Fitting a nanobody to the helices of FliT

A helical surface that mixes greasy and charged side chains asks two things of a binder: cover the hydrocarbon, and leave the neighboring polar groups with either water or a partner. That is the problem on the flagellar protein FliT from Sporomusaceae, where leucines and a phenylalanine lie among acidic residues, arginines and glutamines. Every structure and binding effect described here is computed, and none has been measured.

The target sequence is: MDEAVRSGRQLWQDYLFLTREMGKCLARNDFDLFTELLGQRQRLQELIEAAGDQEFTRSAAGRQLFAAIQAENAAITRQLQLFLNRAKTAQAATRAYERFTATAVVGRQMDRQT

The starting binder, a 118-residue nanobody, is: QVQLQESGGGLVQAGGSLRLSCAASGTISDIFTTGWYRQAPGKEREFVATIISSGSTYYADSVKGRFTISRDNAKNTVYLQMNSLKPEDTAVYYCAVLRRGGGLSLYWGQGTQVTVSS

The two are predicted to dock like this:
């Protein structure tokens, strides 16, 4: 009957689609595309709020779709935490290398043994 | 894989109108969104308007009521009608396409200059 009311469901489906694609971007370290998709998802959220489709959000289909979105957000959070941990590990390795080379005078002299 | 050609920019007096076009070619099946962005000298690029495959549109607050985005699927072209132009609208305007096809891919045009004189 009302094509505009149907768009609330479509907007939420697009929101889930974008959320899944954001996860794929992180898996391949495409942070530029991730950032663009986050912006587009935020714009969809504002359209969803403006549409005000409380009937869909309270329906069984709406709850199921929202649960899927929450699962994807949790996966994205884990991926970001893994990236942050790897960055900290890389910093730690760099600092250890710098300290080792600063104190490895004995190693250099052994390489020069003639 | 996707080429975007912007056109329709130029010099216009405040209060005037321009219509920008973004013609897409190449591998253009399954486009998810087409949007307009702009960048003024010394500023970061900012979002202007987007149209989603479903037909829904969204605008930045600064352009609502003045700008209209529309799509002609037969010509694979998206338009930005800009009315009541102000000097603060002066910028290079970029078209961006987000395409599906095994994953999402983002494509940018080269930009078209819009200059609004007072």
């Amino acid at each position: 009957m009302d094509e505009a009311v149907r768009s609330g469901r479509q907007l939420w489906q697009d929101y889930l689609f974008l959320t899944r694609e954001m996860g794929k971007c992180l898996a391949r370290n495409d942070f530029d595309l991730f950032t663009e998709l986050l912006g587009q998802r935020q714009r969809l959220q504002e359209l969803i709020e403006a549409a005000g489709d409380q009937e869909f959000t309270r329906s069984a289909a709406g709850r199921q779709l929202f649960a899927a979105i929450q699962a994807e957000n949790a996966a994205i959070t884990r991926q970001l935490q893994l990236f942050l941990n790897r960055a900290k590990t890389a910093q730690a390795a760099t600092r250890a290398y710098e300290r080792f080379t600063a104190t490895a005078v004995v190693g250099r002299q052994m390489d020069r043994q003639t | 894989q996707v080429q975007l050609q912007e056109s329709g920019g130029g010099l216009v007096q405040a209060g005037g109108s321009l219509r920008l076009s973004c013609a897409a070619s190449g591998t253009i099946s399954d486009i998810f969104t087409t949007g307009w962005y702009r960048q003024a000298p010394g500023k970061e690029r900012e979002f202007v308007a987007t149209i989603i495959s479903s037909g829904s549109t969204y605008y930045a607050d600064s352009v609502k009521g003045r700008f209209t985005i529309s799509r002609d699927n037969a010509k694979n072209t998206v338009y930005l009608q800009m009315n009541s132009l102000k000097p603060e609208d002066t910028a290079v305007y970029y078209c961006a396409v987000l395409r599906r096809g095994g994953g999402l891919s983002l494509y940018w045009g080269q930009g078209t200059q819009v200059t609004v004189s007072s």

Both chains are numbered sequentially, with no antibody numbering scheme. Each variant is compared with the parent, the best design up to that point.

What happens when the binder's tyrosine 58 goes to tryptophan and leucine 104 to methionine? Tyr58, in CDR2, lies against FliT's Arg43, Glu46 and Leu47 and hydrogen-bonds to Glu46, while Leu104, in CDR3, meets its Phe17, Glu21 and Leu37. Predicted affinity is lower. Trp58 keeps the packing without the hydrogen bond, and Met104 loses Leu37. Those losses may outweigh a new backbone bond from Met104 to Glu21 and a contact between binder Ser56 and Leu47.

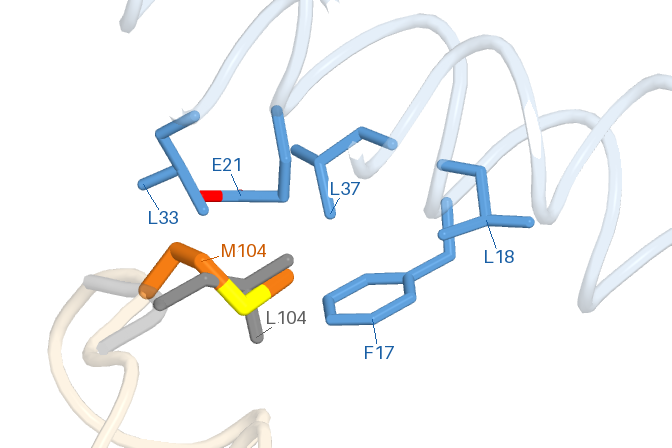
Leucine 104 to methionine near FliT's Phe17, Glu21 and Leu37, with the old side chain gray, the new one orange and target residues blue. Each close-up shows one of several predicted models, with close polar atoms joined by dashes; the text goes by what most predictions agree on, which may be fewer bonds.

How about arginine 100 to tyrosine, where CDR3 rests on FliT's Phe17? The variant is predicted to bind much more weakly, with no reliable pose. Two aromatic rings can pair well, but arginine's flexible chain and flat, charged tip may fit this spot better.

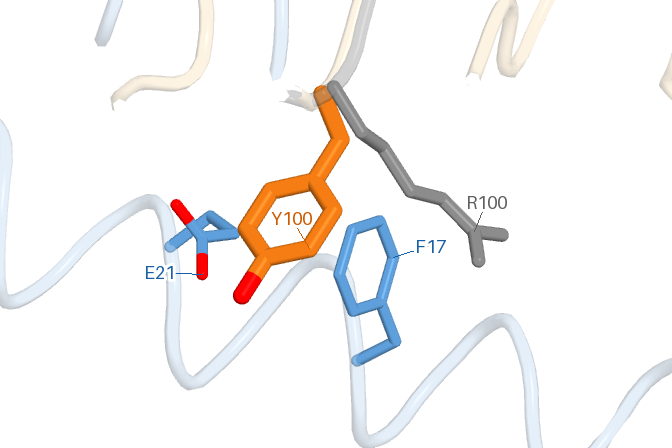
Arginine 100 to tyrosine, overlaid on the parent's pose, by FliT's Phe17 and Glu21.

What do glycine 103 to proline and leucine 106 to phenylalanine do in CDR3? Gly103 only grazes FliT's Glu21, and Leu106 sits against its Leu33 and Glu36. The pair is predicted to destabilize the complex severely, leaving the pose uncertain. Proline could restrict the loop, or the larger ring could crowd the helix.

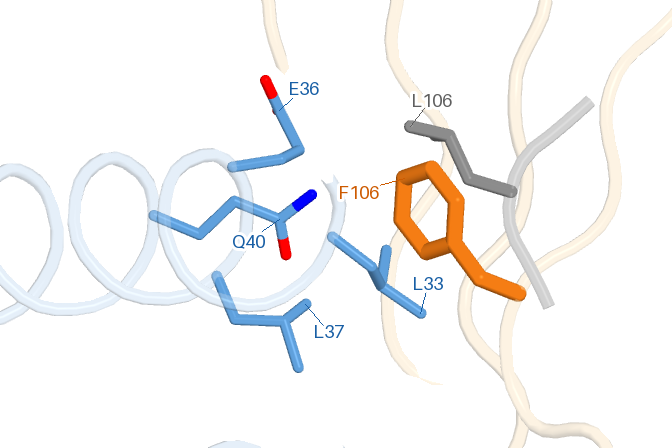
Leucine 106 to phenylalanine, with FliT's Leu33, Glu36, Leu37 and Gln40.

Threonine 50 in CDR2 just brushes FliT's Arg43, so what comes of changing it to glutamate? Predicted affinity falls, and no dependable pose emerges. A salt bridge is conceivable, but burying a carboxylate may cost more than it returns.

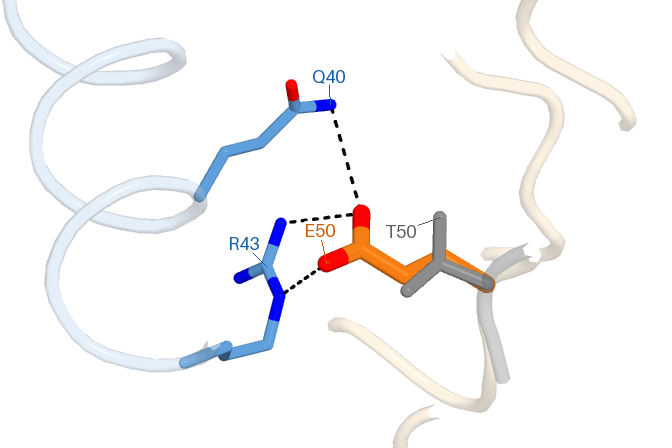
Threonine 50 to glutamate beside FliT's Gln40 and Arg43.

Does serine 54 to asparagine matter, when this CDR2 residue hardly reaches FliT's Gln10? Predicted affinity is far lower, and the binder cannot be placed with confidence. So faint a contact does not explain the result.

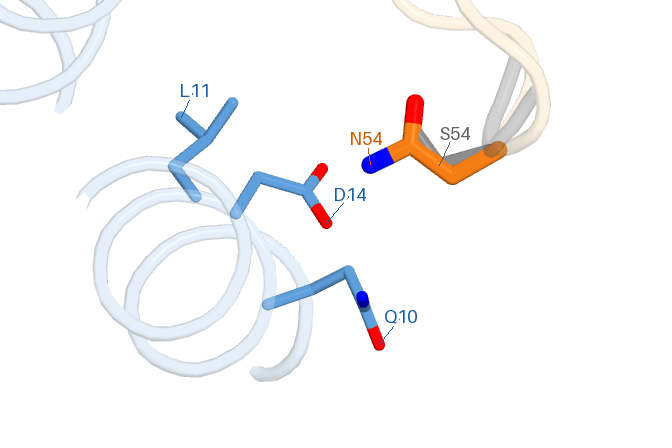
Serine 54 to asparagine, overlaid on the parent's pose, near FliT's Gln10, Leu11 and Asp14.

What about leucine 106 to isoleucine, an isomer of the residue facing FliT's Leu33 and Glu36? This is predicted to destabilize the complex greatly, again without a trustworthy pose. Since the phenylalanine variant also fared poorly, leucine's particular shape probably matters beyond its greasiness.

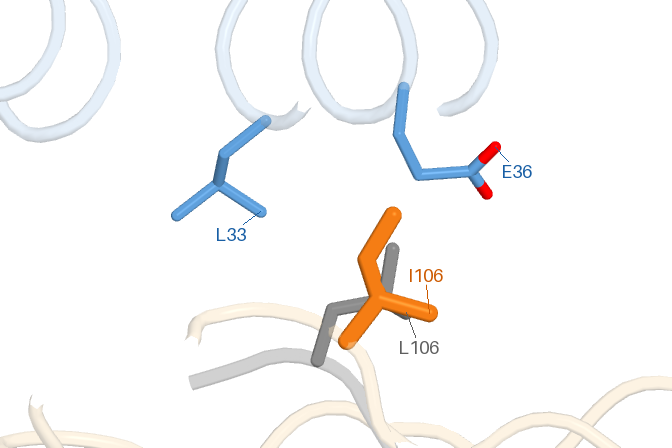
Leucine 106 to isoleucine, overlaid on the parent's pose, by FliT's Leu33 and Glu36.

How does CDR2 take isoleucine 52 to tryptophan with threonine 57 to valine? Ile52 only skims FliT's Asp14, Leu44 and Leu47, and Thr57 skims Leu47. The variant is predicted to bind more tightly and becomes the parent, carrying both substitutions forward. Trp52 packs against Arg43, Leu44 and Leu47, while Val57 stays marginal. The broad indole plausibly covers surface that isoleucine left open, though the two substitutions are not tested apart.

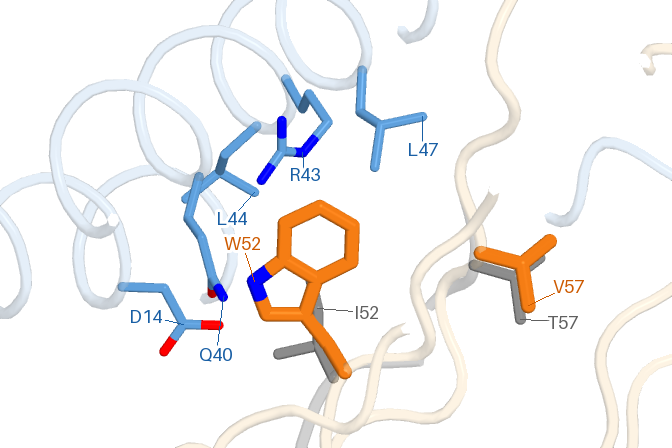
Isoleucine 52 to tryptophan and threonine 57 to valine, with FliT's Asp14, Gln40, Arg43, Leu44 and Leu47.

What follows from serine 56 to threonine and glycine 103 to alanine, each adding a methyl group? In this parent, Ser56 of CDR2 hydrogen-bonds to FliT's Arg6, and Gly103 grazes its Glu21. Predicted affinity drops sharply. Neither new residue holds a lasting contact, Trp52 leaves Arg43 and Leu47, and the backbone bond this parent makes from Leu104 to Glu21 disappears. Small additions may be enough to displace the loops.

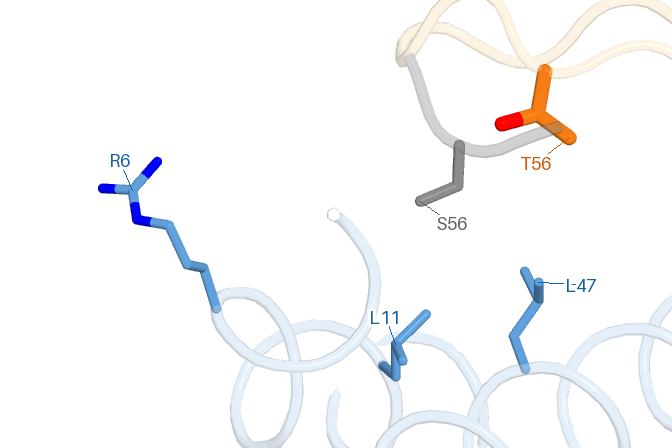
Serine 56 to threonine near FliT's Arg6, Leu11 and Leu47.

What is the effect of phenylalanine 32 to serine with leucine 98 to aspartate? Phe32, in CDR1, covers FliT's Asp14, Phe17 and Leu18, and Leu98, in CDR3, lies on its Leu37 and Gln40. Much weaker binding is predicted, with no settled pose. Both substitutions put polar groups against hydrocarbon, so either could be responsible.

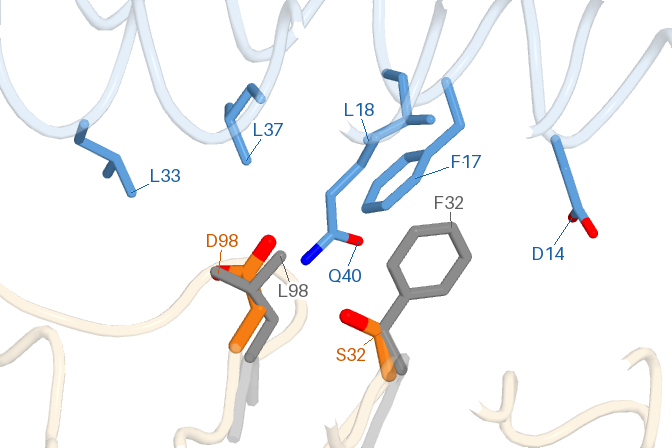
Phenylalanine 32 to serine and leucine 98 to aspartate, overlaid on the parent's pose, with FliT's Phe17, Leu18, Leu37 and Gln40.

And if phenylalanine 32 to serine comes instead with glycine 103 to aspartate, at the position next to FliT's Glu21? Predicted affinity is again far lower and the pose unresolved. Losing the ring over Phe17 and Leu18 is a shared suspect, but the new acid may also repel Glu21.

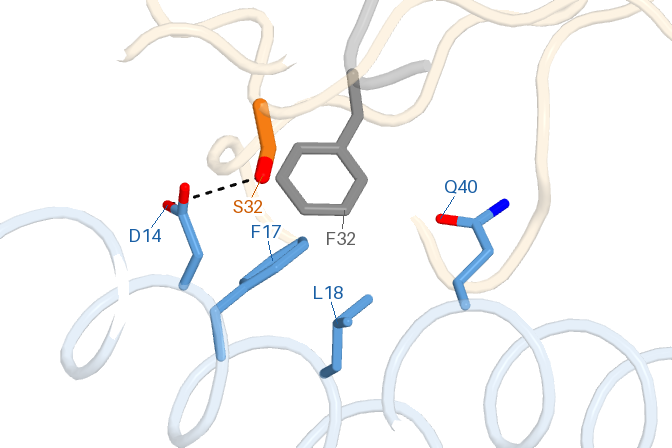
Phenylalanine 32 to serine, with FliT's Asp14, Phe17, Leu18 and Gln40.

How does leucine 98 to isoleucine fare alone, against FliT's Leu37 and Gln40? It is predicted to destabilize the complex strongly. Ile98 keeps Leu37 but loses Gln40, while binder Thr33 also lets go of Gln40 and Phe32 of Asp14. New hydrogen bonds, from binder Thr50 to Gln40 and the Leu104 backbone to Arg28, apparently do not compensate. Branching nearer the backbone may disturb the fit around Gln40.

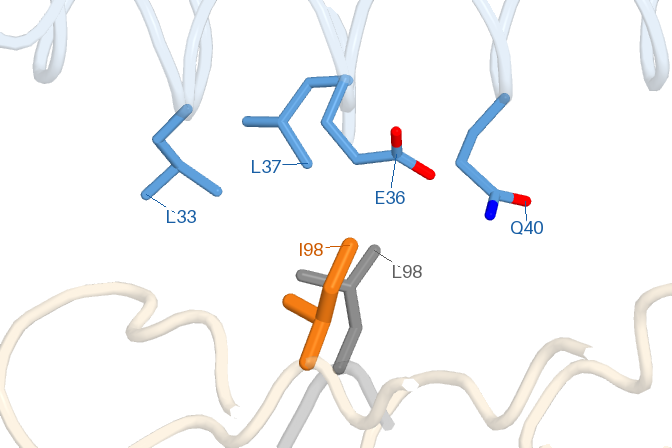
Leucine 98 to isoleucine among FliT's Leu33, Glu36, Leu37 and Gln40.

What about threonine 33 to serine, at a CDR1 residue that both packs against and hydrogen-bonds to FliT's Gln40? Predicted affinity is higher, and this variant becomes the parent. Ser33 keeps the hydrogen bond without the packing, and Trp52 now bonds to Gln40 too. Removing the methyl may give the glutamine room to engage both partners.

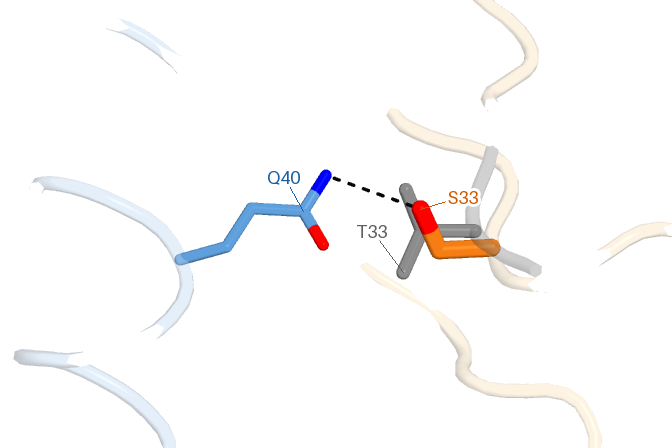
Threonine 33 to serine beside FliT's Gln40.

What happens with tryptophan 52 to isoleucine and tyrosine 58 to alanine? Both rings lie on FliT's Arg43 and Leu47, with Trp52 also reaching Leu44 and bonding to Gln40, and Tyr58 bonding to Glu46. The variant is predicted to bind far more weakly. Ile52 retains only Leu44 and Ala58 only Arg43. A new backbone bond from binder Ser54 to Arg6 seems a poor trade for the lost coverage and hydrogen bonds.

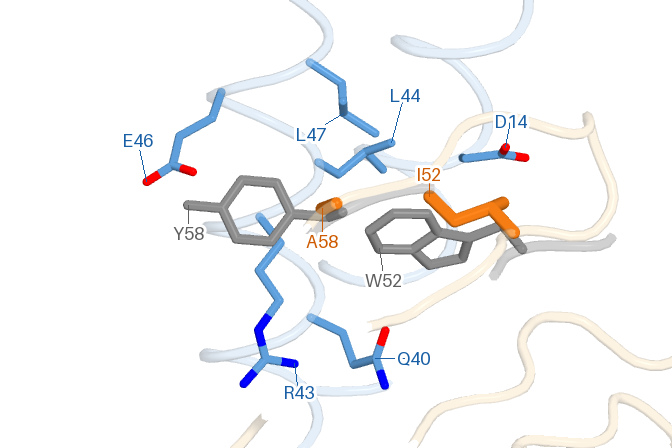
Tryptophan 52 to isoleucine and tyrosine 58 to alanine, with FliT's Gln40, Arg43, Leu44, Glu46 and Leu47.

How do arginine 100 to lysine and leucine 104 to aspartate play out? Both original residues touch FliT's Phe17, and Leu104 also meets its Glu21 and Leu37. Predicted affinity is much lower, and the pose shifts. Lys100 keeps Phe17 and forms a salt bridge with Asp14, but Asp104 finds no stable partner, and binder Ser33, Tyr37 and Phe47 lose Gln40, Glu36 and Arg43 respectively. Binder Arg45 pairs with FliT's Asp30, while binder Glu44 comes near the like-charged Asp32. An acid beside Glu21 is a plausible cause, though not an isolated one.

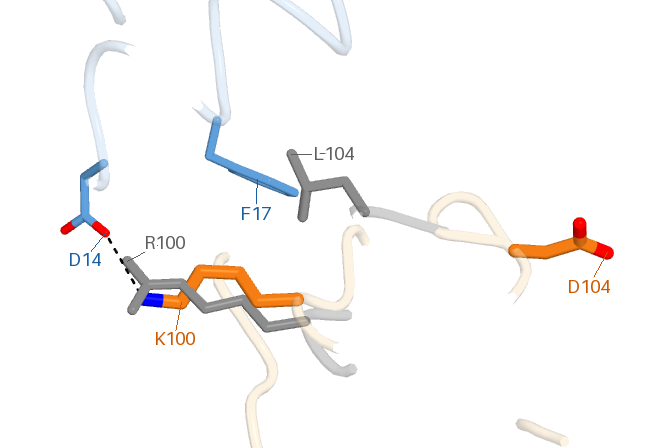
Arginine 100 to lysine and leucine 104 to aspartate by FliT's Asp14 and Phe17, with the parent overlaid on the new pose.

What if leucine 98 to isoleucine is combined with arginine 100 to leucine, altering the residues on FliT's Leu37, Gln40 and Phe17? Predicted affinity is about unchanged, so the parent stays. The binder sits differently, however, with Ile98 on FliT's Thr35 and Leu38, and Leu100 on its Thr77 and Leu80. The tie therefore says little about tolerance at the original site.

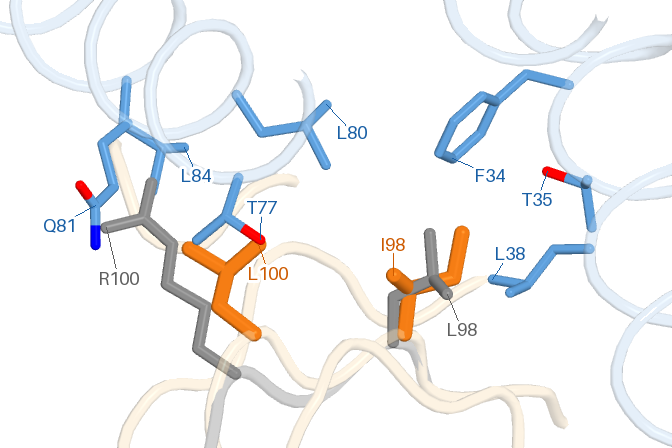
Leucine 98 to isoleucine and arginine 100 to leucine near FliT's Thr35, Leu38, Thr77 and Leu80, with the parent overlaid on the new pose.

What does tryptophan 52 to valine do by itself, where the indole spans FliT's Gln40, Arg43, Leu44 and Leu47? It is predicted to destabilize the complex heavily, and no convincing pose remains. Valine has neither the reach nor the hydrogen-bond donor, which supports a major role for Trp52.

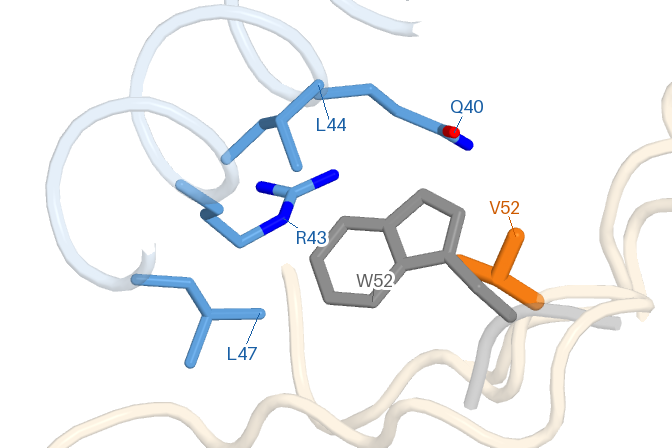
Tryptophan 52 to valine, with FliT's Gln40, Arg43, Leu44 and Leu47.

And arginine 100 to aspartate, reversing the charge over FliT's Phe17? The variant is predicted to bind much more weakly, with its placement in doubt. A short acid probably covers the ring poorly and may be repelled by FliT's Asp14 and Glu21.

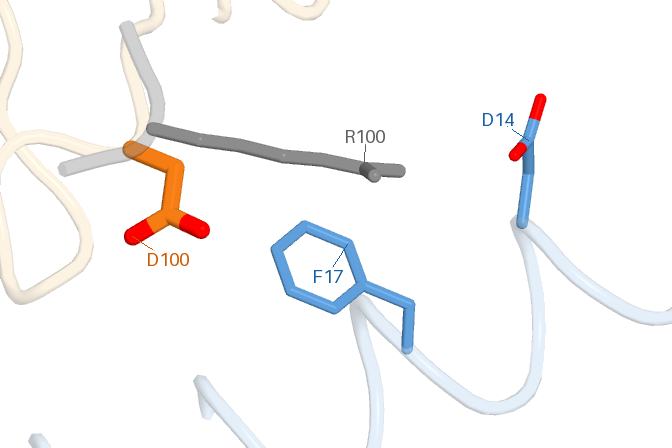
Arginine 100 to aspartate, overlaid on the parent's pose, near FliT's Asp14 and Phe17.

The best design overall carries threonine 33 to serine, isoleucine 52 to tryptophan and threonine 57 to valine. It is predicted to bind far more tightly than the starting nanobody, with a confidently modelled interface.

Its sequence is: QVQLQESGGGLVQAGGSLRLSCAASGTISDIFSTGWYRQAPGKEREFVATIWSSGSVYYADSVKGRFTISRDNAKNTVYLQMNSLKPEDTAVYYCAVLRRGGGLSLYWGQGTQVTVSS

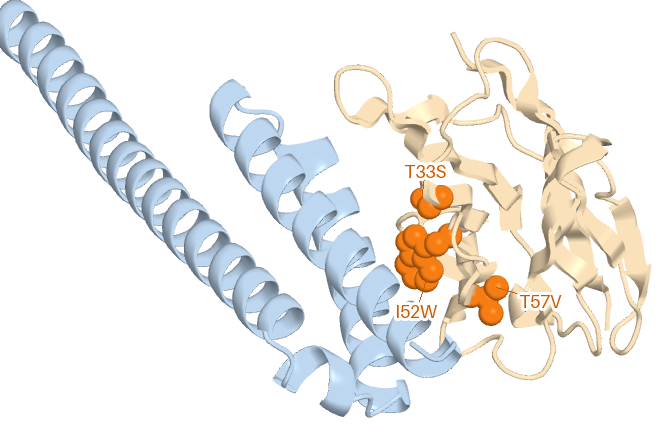
The final complex, with FliT pale blue, the binder pale orange and the side chains that differ from the start as orange spheres.

For this target, the predictions favor large aromatics with hydrogen-bond donors at binder positions 52 and 58: tryptophan over FliT's Arg43, Leu44 and Leu47, and tyrosine reaching its Glu46. FliT's Gln40 is best served by a small hydroxyl at binder position 33, alongside that tryptophan. They also favor keeping the binder's Phe32, Arg100 and Leu104 around FliT's Phe17, and leucine itself at 98 and 106, facing FliT's Leu37 and Leu33. Framework Tyr37 and Phe47, never varied, complete the interface at FliT's Glu36 and Arg43.

The predictions argue against new acids at binder positions 50, 98, 100, 103 and 104, against shrinking the aromatics, and against enlarging Ser54, Ser56 or Gly103, though several of these changes appear only in pairs. Even swapping leucine for isoleucine can be costly in the models, so matching shape seems as important here as matching chemistry.